The target is a DUF1816 domain-containing protein from an unclassified Pseudanabaena, and the sequence used here may be just one domain of it. The site combines a helical surface with neighbouring strands and loops, and the binder is a 112-residue nanobody. All structures and binding outcomes described here come from computation, with nothing measured.

Target sequence: MGLENPNEHRSDRFNCPQWWIELFTAKPFCLYYFGAFQTFQEARILKQGFKQDLLDEGASIVCLTIKYCSPNQVTIPCSELTSQEFERLLSEVSDN

Starting nanobody: EVQLVESGGGLVQAGGSLRLSCVASGITLSDNLLAWYRQPPGNERDWVATINEDETMYADSVKGRFTVSRDNAKNTLYLQMNSLEPEDTATYYCWDTDNKIWGQGTLVTVSS

The two are predicted to dock like this:
Amino acid sequence: MGLENPNEHRSDRFNCPQWWIELFTAKPFCLYYFGAFQTFQEARILKQGFKQDLLDEGASIVCLTIKYCSPNQVTIPCSELTSQEFERLLSEVSDN
Amino acid sequence: EVQLVESGGGLVQAGGSLRLSCVASGITLSDNLLAWYRQPPGNERDWVATINEDETMYADSVKGRFTVSRDNAKNTLYLQMNSLEPEDTATYYCWDTDNKIWGQGTLVTVSS
Repeated sequence: MGLENPNEHRSDRFNCPQWWIELFTAKPFCLYYFGAFQTFQEARILKQGFKQDLLDEGASIVCLTIKYCSPNQVTIPCSELTSQEFERLLSEVSDN
Repeated sequence: EVQLVESGGGLVQAGGSLRLSCVASGITLSDNLLAWYRQPPGNERDWVATINEDETMYADSVKGRFTVSRDNAKNTLYLQMNSLEPEDTATYYCWDTDNKIWGQGTLVTVSS
């Protein structure tokens, strides 16, 4: 495999990166990715709806960011987070 | 006035145990997202442990040795520290994420 081939991003085995809403909750601790979106602005417009859905389920929002990425998993419960990832999420500043 | 007050720090031999308390006044801790941090001498403040209503998470360096808990009737957050090592020497702070309040800290010194 050619690691420099732009058409083969083998580590994640997803399509090219796109825009995603990364949303971390408490109660329960859970990391969500909502997407994919073609533009940052599309994610920004839609973020409040996803946030409100989780609030309606009784979750508390720790942080919400809009990222250009290729997530391997779109729902990651607390048991699957590393301590390093958890610490990153605690320090994250939410996008407005 | 709202404040968090840590206590229980002190000097302890390696391998020993301490229990830290963080008592809140002016607020209730309830289900708040609460954490312990520590600042070793000459270093940055490091995350230690976090608790919400039902779940806990720990830094790798303390996992298995430290236990965070809370007693809502006493409005108190605890950190039980076992098998202490000299590297655990630090000022320990409690943090209430919901109210964005730090305690003033309690010093833990672990002698070899």

Residues are numbered sequentially along each chain, not by an antibody scheme. On the target, the site takes in helical residues C78, S83, F86, E87, L89 and L90, strand residues A26, S60, V62 and C63, and loop residues K27, P28, F29 and E92. Every swap is in the nanobody, and each mutant is compared with the baseline, the best design up to that point.

Is there any binding penalty from T50M? Yes, a penalty is predicted, so the starting design remains the baseline. T50, in CDR2, rests against the target's F86 and L90. The longer methionine cannot be placed with confidence, so crowding is a possible cause but an uncertain one.

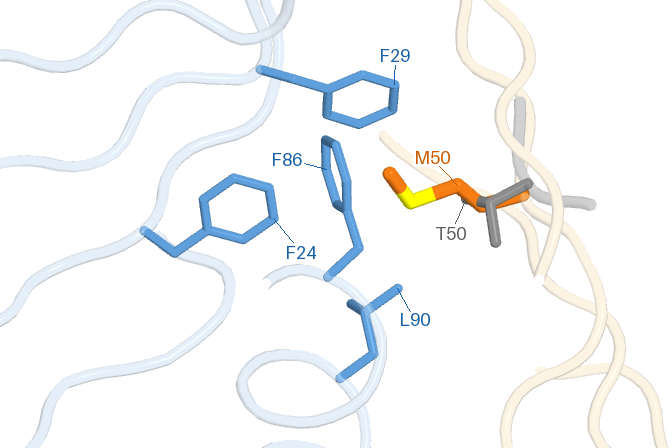
T50M is shown with the old side chain in gray, the new one in orange and target residues F24, F29, F86 and L90 in blue. Throughout, dashed lines are the polar contacts of just the one model drawn; some don't hold up in repeat predictions, and the text doesn't count them.

If the T97R mutant were built, would it beat the baseline at binding? Most likely yes, by the prediction, and it becomes the baseline. T97, in CDR3, has no lasting contact with the target. Arginine reaches across, lies against the target's V62 and L90, and hydrogen-bonds to the backbone of V62, L90 and E92. The binder's L33 also gains contact with L90. Arginine seems well suited here, with a hydrocarbon stem for the nonpolar surface and a tip that donates hydrogen bonds to backbone carbonyls.

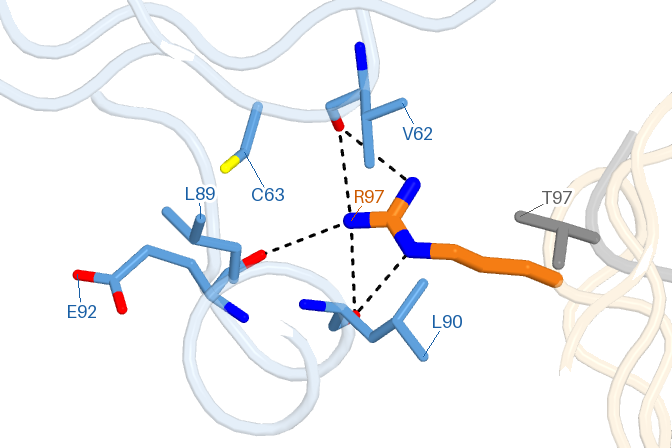
T97R is shown with target residues V62, C63, L89, L90 and E92.

True or false: relative to the baseline, M57A would favor binding. True in the model, and the swap is kept. In CDR2, M57 touches the target's C78 and F86, whereas alanine touches F29 and F86. The binder's Y37 now meets target E87 and its N52 meets A26, although its Y58 and D60 lose hydrogen bonds to S83. A smaller side chain may let the surfaces settle together better.

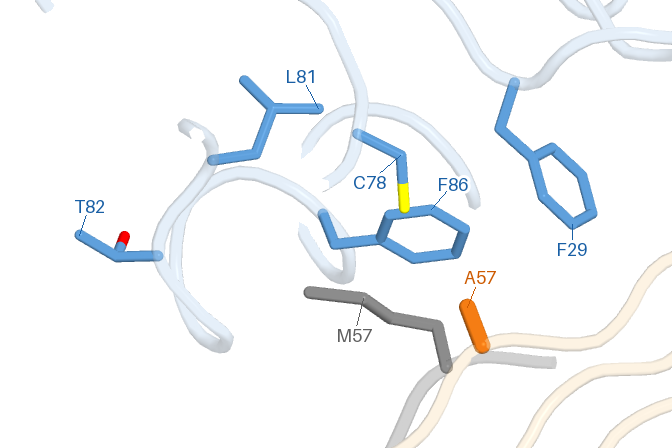
M57A is shown with target residues F29, C78, L81, T82 and F86.

Does N52Q/T56S carry a binding penalty? It is predicted to, and the pair is dropped. Both positions are in CDR2. N52 sits against the target's A26 and F29, while the longer glutamine only grazes those residues and S60. Position 56 brushes F29 as either threonine or serine. Looser contact at 52 could explain the loss, but neither swap is tested alone.

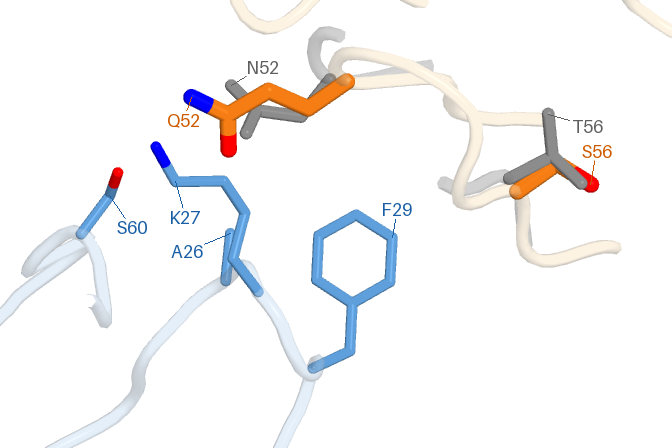
N52Q/T56S is shown with target residues A26, K27, F29 and S60.

Would a D31N mutant outdo the baseline? Probably not; it is predicted to fall far short and is set aside. D31, in CDR1, forms a salt bridge with the target's K27 in the starting design, but it has no stable contact in the current baseline, and neither does asparagine. The contacts therefore leave this large loss unexplained.

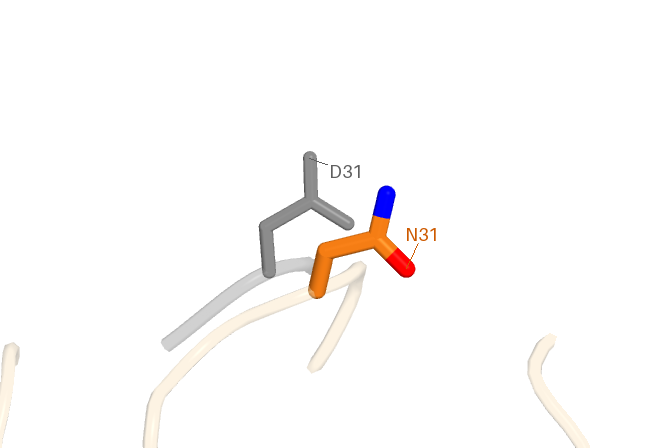
D31N is shown with no target residue near enough to draw.

True or false: D31N/N52F would improve binding. False; predicted binding is about the same, so the baseline stands. Position 31 still makes no lasting contact. Phenylalanine at 52 keeps asparagine's contacts with the target's A26 and F29 and extends to K27 and S60. Since D31N alone does much worse, the ring appears to make up the deficit.

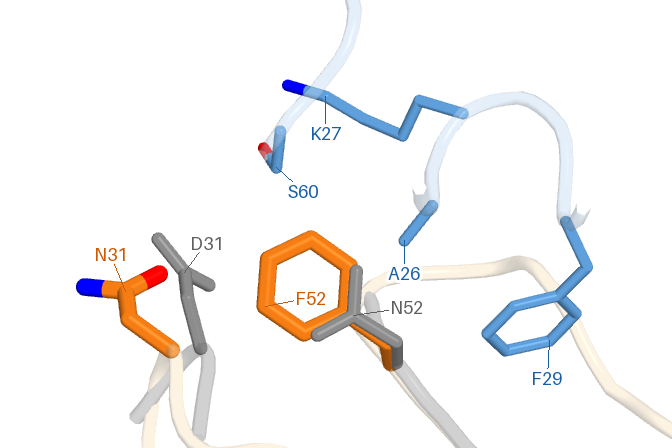
D31N/N52F is shown with target residues A26, K27, F29 and S60.

Is there any binding cost to L29I? None is predicted, and no bonus either, so it is not adopted. This CDR1 position stays out of regular contact with the target as either leucine or its isomer isoleucine.

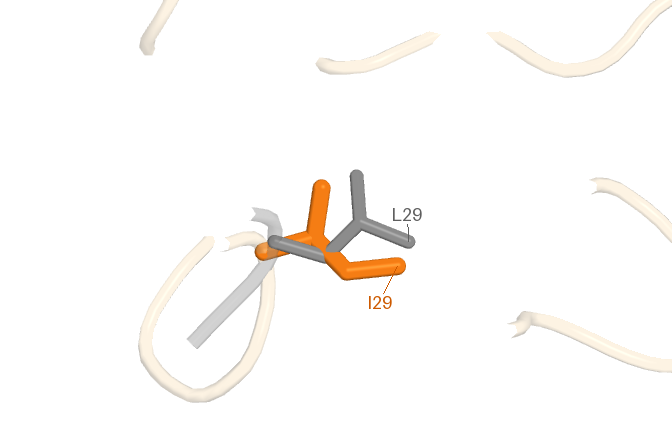
L29I is shown with no target residue within drawing range.

Supposing N52F/D98N were made, would it bind better than the baseline? The prediction says it most likely would, and both swaps are carried forward. F52 again spreads over the target's A26, K27, F29 and S60, and the framework residue D60 regains its hydrogen bond to target S83. Position 98, in CDR3, has no persistent contact before or after. The broad ring is a plausible source of the gain, though a contribution from D98N cannot be excluded.

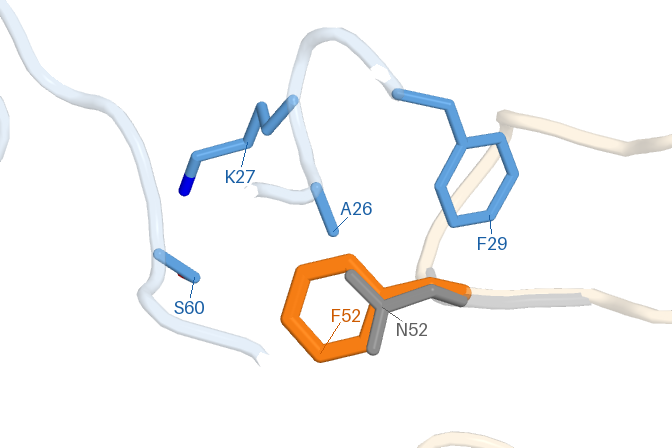
N52F is shown with target residues A26, K27, F29 and S60.

True or false: A57S would favor binding. False; it is expected to disfavor binding, so alanine stays. Serine touches the same target residues, F29 and F86, but the binder's D60 loses its hydrogen bond to S83. A hydroxyl between these aromatic rings probably gives up water without finding a good partner.

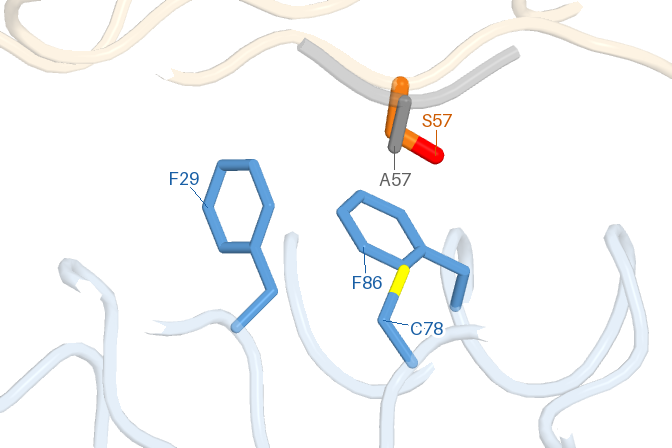
A57S is shown with target residues F29, C78 and F86.

Any binding penalty from F52L? Yes, the model shows one, and F52 is retained. Leucine loses the target's K27 and only skims A26, F29 and S60. The binder's T50 also loses contact with L90, and its D60 the bond to S83. Leucine is nonpolar too, so the difference suggests that the ring's size and flat shape matter.

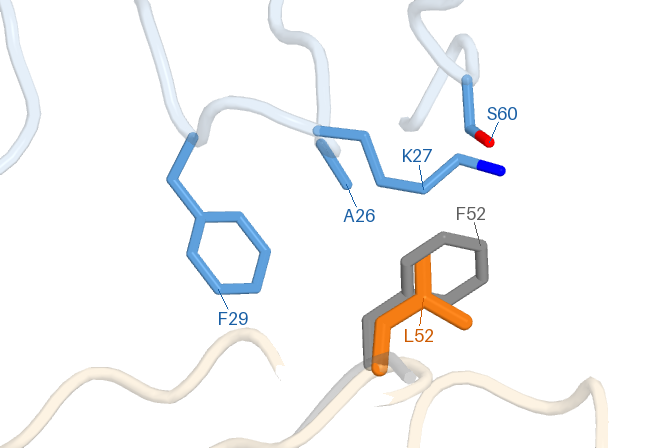
F52L is shown with target residues A26, K27, F29 and S60.

If F52R were built, would it beat the baseline? Probably not; its computed binding is far weaker, and it is discarded. Arginine keeps contact with the target's A26 and F29 and hydrogen-bonds to S60, but it brings a positive charge close to K27. That repulsion likely outweighs the new bond. The link from binder D60 to target S83 is lost as well.

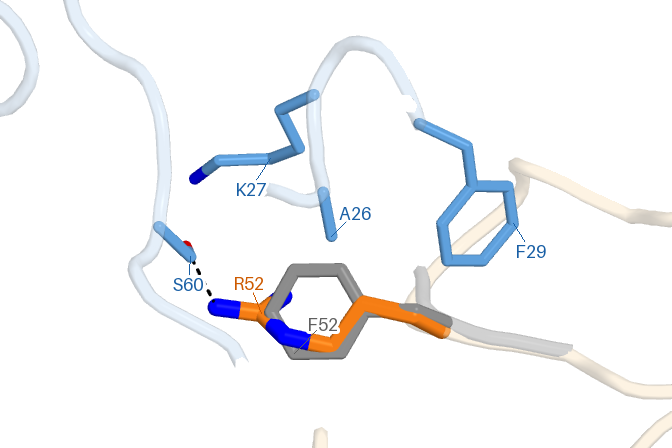
F52R is shown with target residues A26, K27, F29 and S60.

True or false: F52D would strengthen binding. False; it is predicted to weaken binding greatly, and the baseline holds. Of the ring's contacts, aspartate retains only the target's F29, and it makes no salt bridge with K27. Binder T50 parts from L90, and D60 from S83. A short, charged side chain seems a poor cover for this largely nonpolar patch.

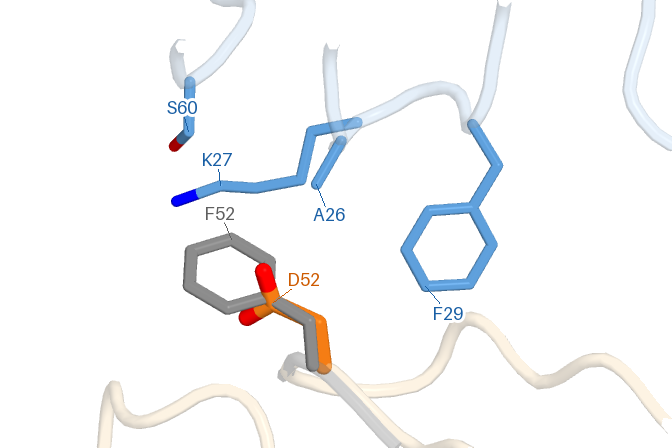
F52D is shown with target residues A26, K27, F29 and S60.

Does T56V cost anything in binding? The model finds neither cost nor benefit, so threonine remains. Valine has a similar shape without the hydroxyl and makes the same glancing contact with the target's F29. Binder D60 loses its bond to S83 here too, which suggests that this bond alone does not decide the outcomes.

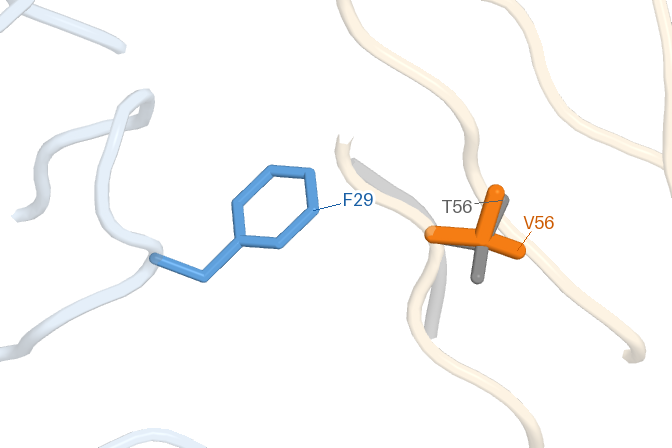
T56V is shown with target residue F29.

Would E53Y/E55A, once built, bind better than the baseline? Probably not; it falls far behind in the prediction and is not kept. In CDR2, E53 forms a salt bridge with the target's K27, whereas tyrosine lies against S60. E55 hydrogen-bonds to the backbone of K27 and F29 and touches P28 and F29, while alanine can only rest against K27 and F29. Binder F52 trades K27 for V62, and D60 loses its bond to S83. The missing polar grip on the target loop is a likely cause, though each swap's share is unknown.

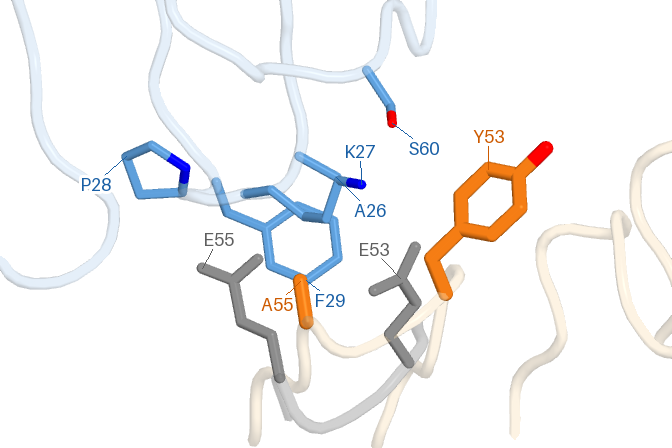
E53Y/E55A is shown with target residues A26, K27, P28, F29 and S60.

True or false: relative to the baseline, F52L/R97Y would help binding. False; a large loss is predicted, and both swaps are dropped. L52 holds only the target's A26. Y97 touches L90 and V93 but makes none of arginine's backbone hydrogen bonds. The binder's L33, T50 and W95 lose contact with V62, F29 and L90, respectively. F52L alone does less damage, so R97Y appears to add to it.

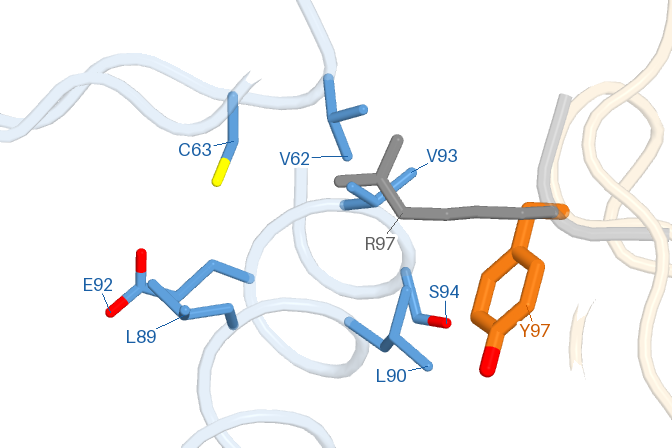
R97Y is shown with target residues V62, C63, L89, L90, E92, V93 and S94.

Is there a binding penalty from F52I/A57M? Yes, the computed penalty is large, and the baseline is unchanged. Isoleucine keeps the target's A26 and F29 but misses K27 and S60. Methionine at 57 touches C78 and F86 again, giving up F29, which binder T50 also loses. Less coverage at 52 and more bulk at 57 may both contribute.

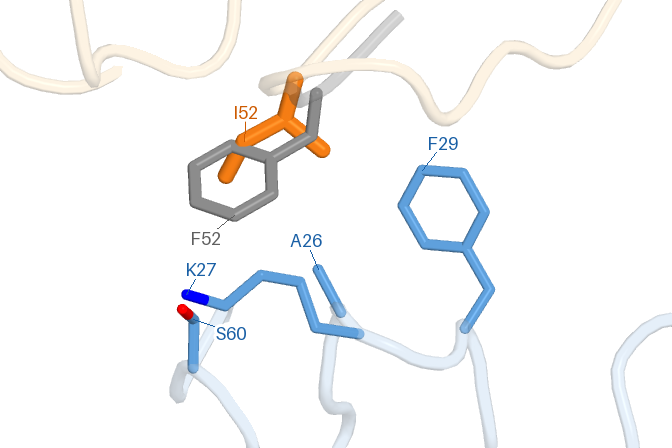
F52I is shown with target residues A26, K27, F29 and S60.

Assuming L33M/Y58F were made, would it surpass the baseline? Probably not; they are predicted to be about even, so the pair is left out. L33, in CDR1, touches the target's V62 and L90, while methionine keeps only V62. Position 58, in CDR2, just brushes S83 with or without its hydroxyl, and binder T50 loses F29. Together, these conservative swaps seem to be tolerated.

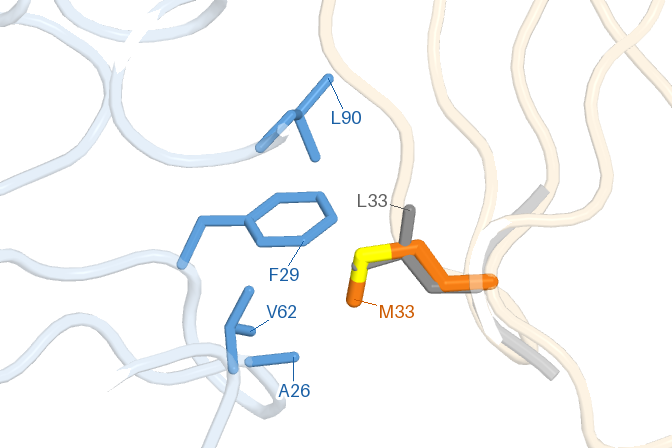
L33M is shown with target residues A26, F29, V62 and L90.

True or false: R97M would favor binding. False; modelled binding is far worse, so arginine stays. Methionine touches the target's V62 and V93, but the backbone hydrogen bonds to V62, L90 and E92 disappear. Position 97 also loses its nonpolar contact with L90, as do the binder's T50 and W95. A long side chain seems insufficient without arginine's bonding tip.

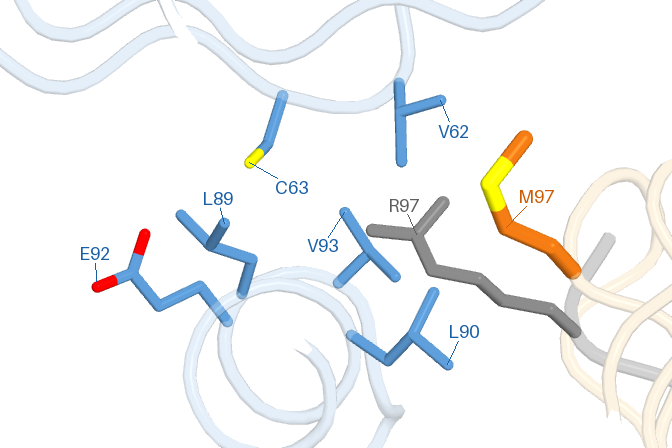
R97M is shown with target residues V62, C63, L89, L90, E92 and V93.

Any binding penalty from E55D? Yes, a large one is predicted, and glutamate is retained. Aspartate keeps the charge, the hydrogen bonds to the target's K27 and F29 backbone, and the contact with F29. It loses P28, however, and binder D60 loses its bond to S83. The shorter side chain may have to pull the binder out of position to make its bonds, but the contacts only partly account for so large a drop.

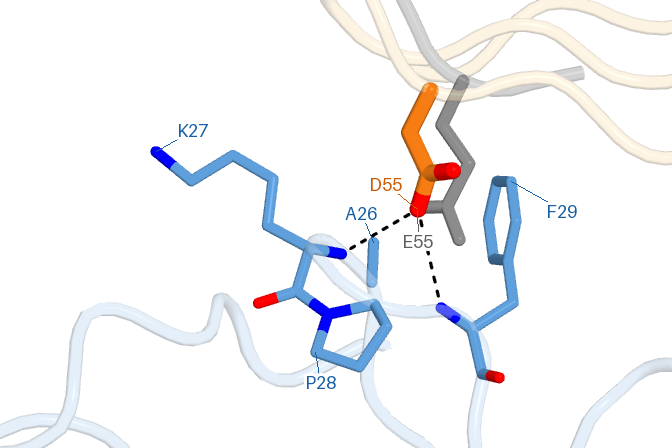
E55D is shown with target residues A26, K27, P28 and F29.

The best design overall carries N52F/M57A/T97R/D98N. It is predicted to bind far better than the starting nanobody, and its interface is modelled with confidence.

Final nanobody: EVQLVESGGGLVQAGGSLRLSCVASGITLSDNLLAWYRQPPGNERDWVATIFEDETAYADSVKGRFTVSRDNAKNTLYLQMNSLEPEDTATYYCWDRNNKIWGQGTLVTVSS

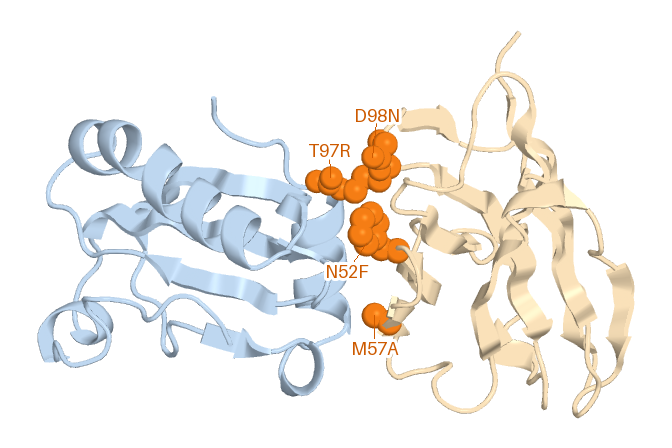
The whole final complex is shown with the target in pale blue, the binder in pale orange and the side chains that differ from the start as orange spheres.

What does this target want from a binder? The predictions favor nonpolar cover for its F29, V62, F86 and L90, supplied by the binder's L33, W47, T50, A57 and W95, with polar anchors alongside. They favor arginine at binder position 97 to bond with the backbone of V62, L90 and E92, and a broad aromatic ring at 52 to span A26, K27, F29 and S60. Position 57 does best small and nonpolar. Position 55 prefers glutamate's full length against the target loop, while E53 pairs with K27, though its value is not tested alone.

The predictions argue against methionine at binder position 50, charged or smaller aliphatic replacements for F52, bulk or a hydroxyl at 57, and giving up R97. Conservative swaps at 29 and 56, or at 33 and 58 together, make little predicted difference. D31 is best left in place, a reminder that a residue can matter without a lasting contact.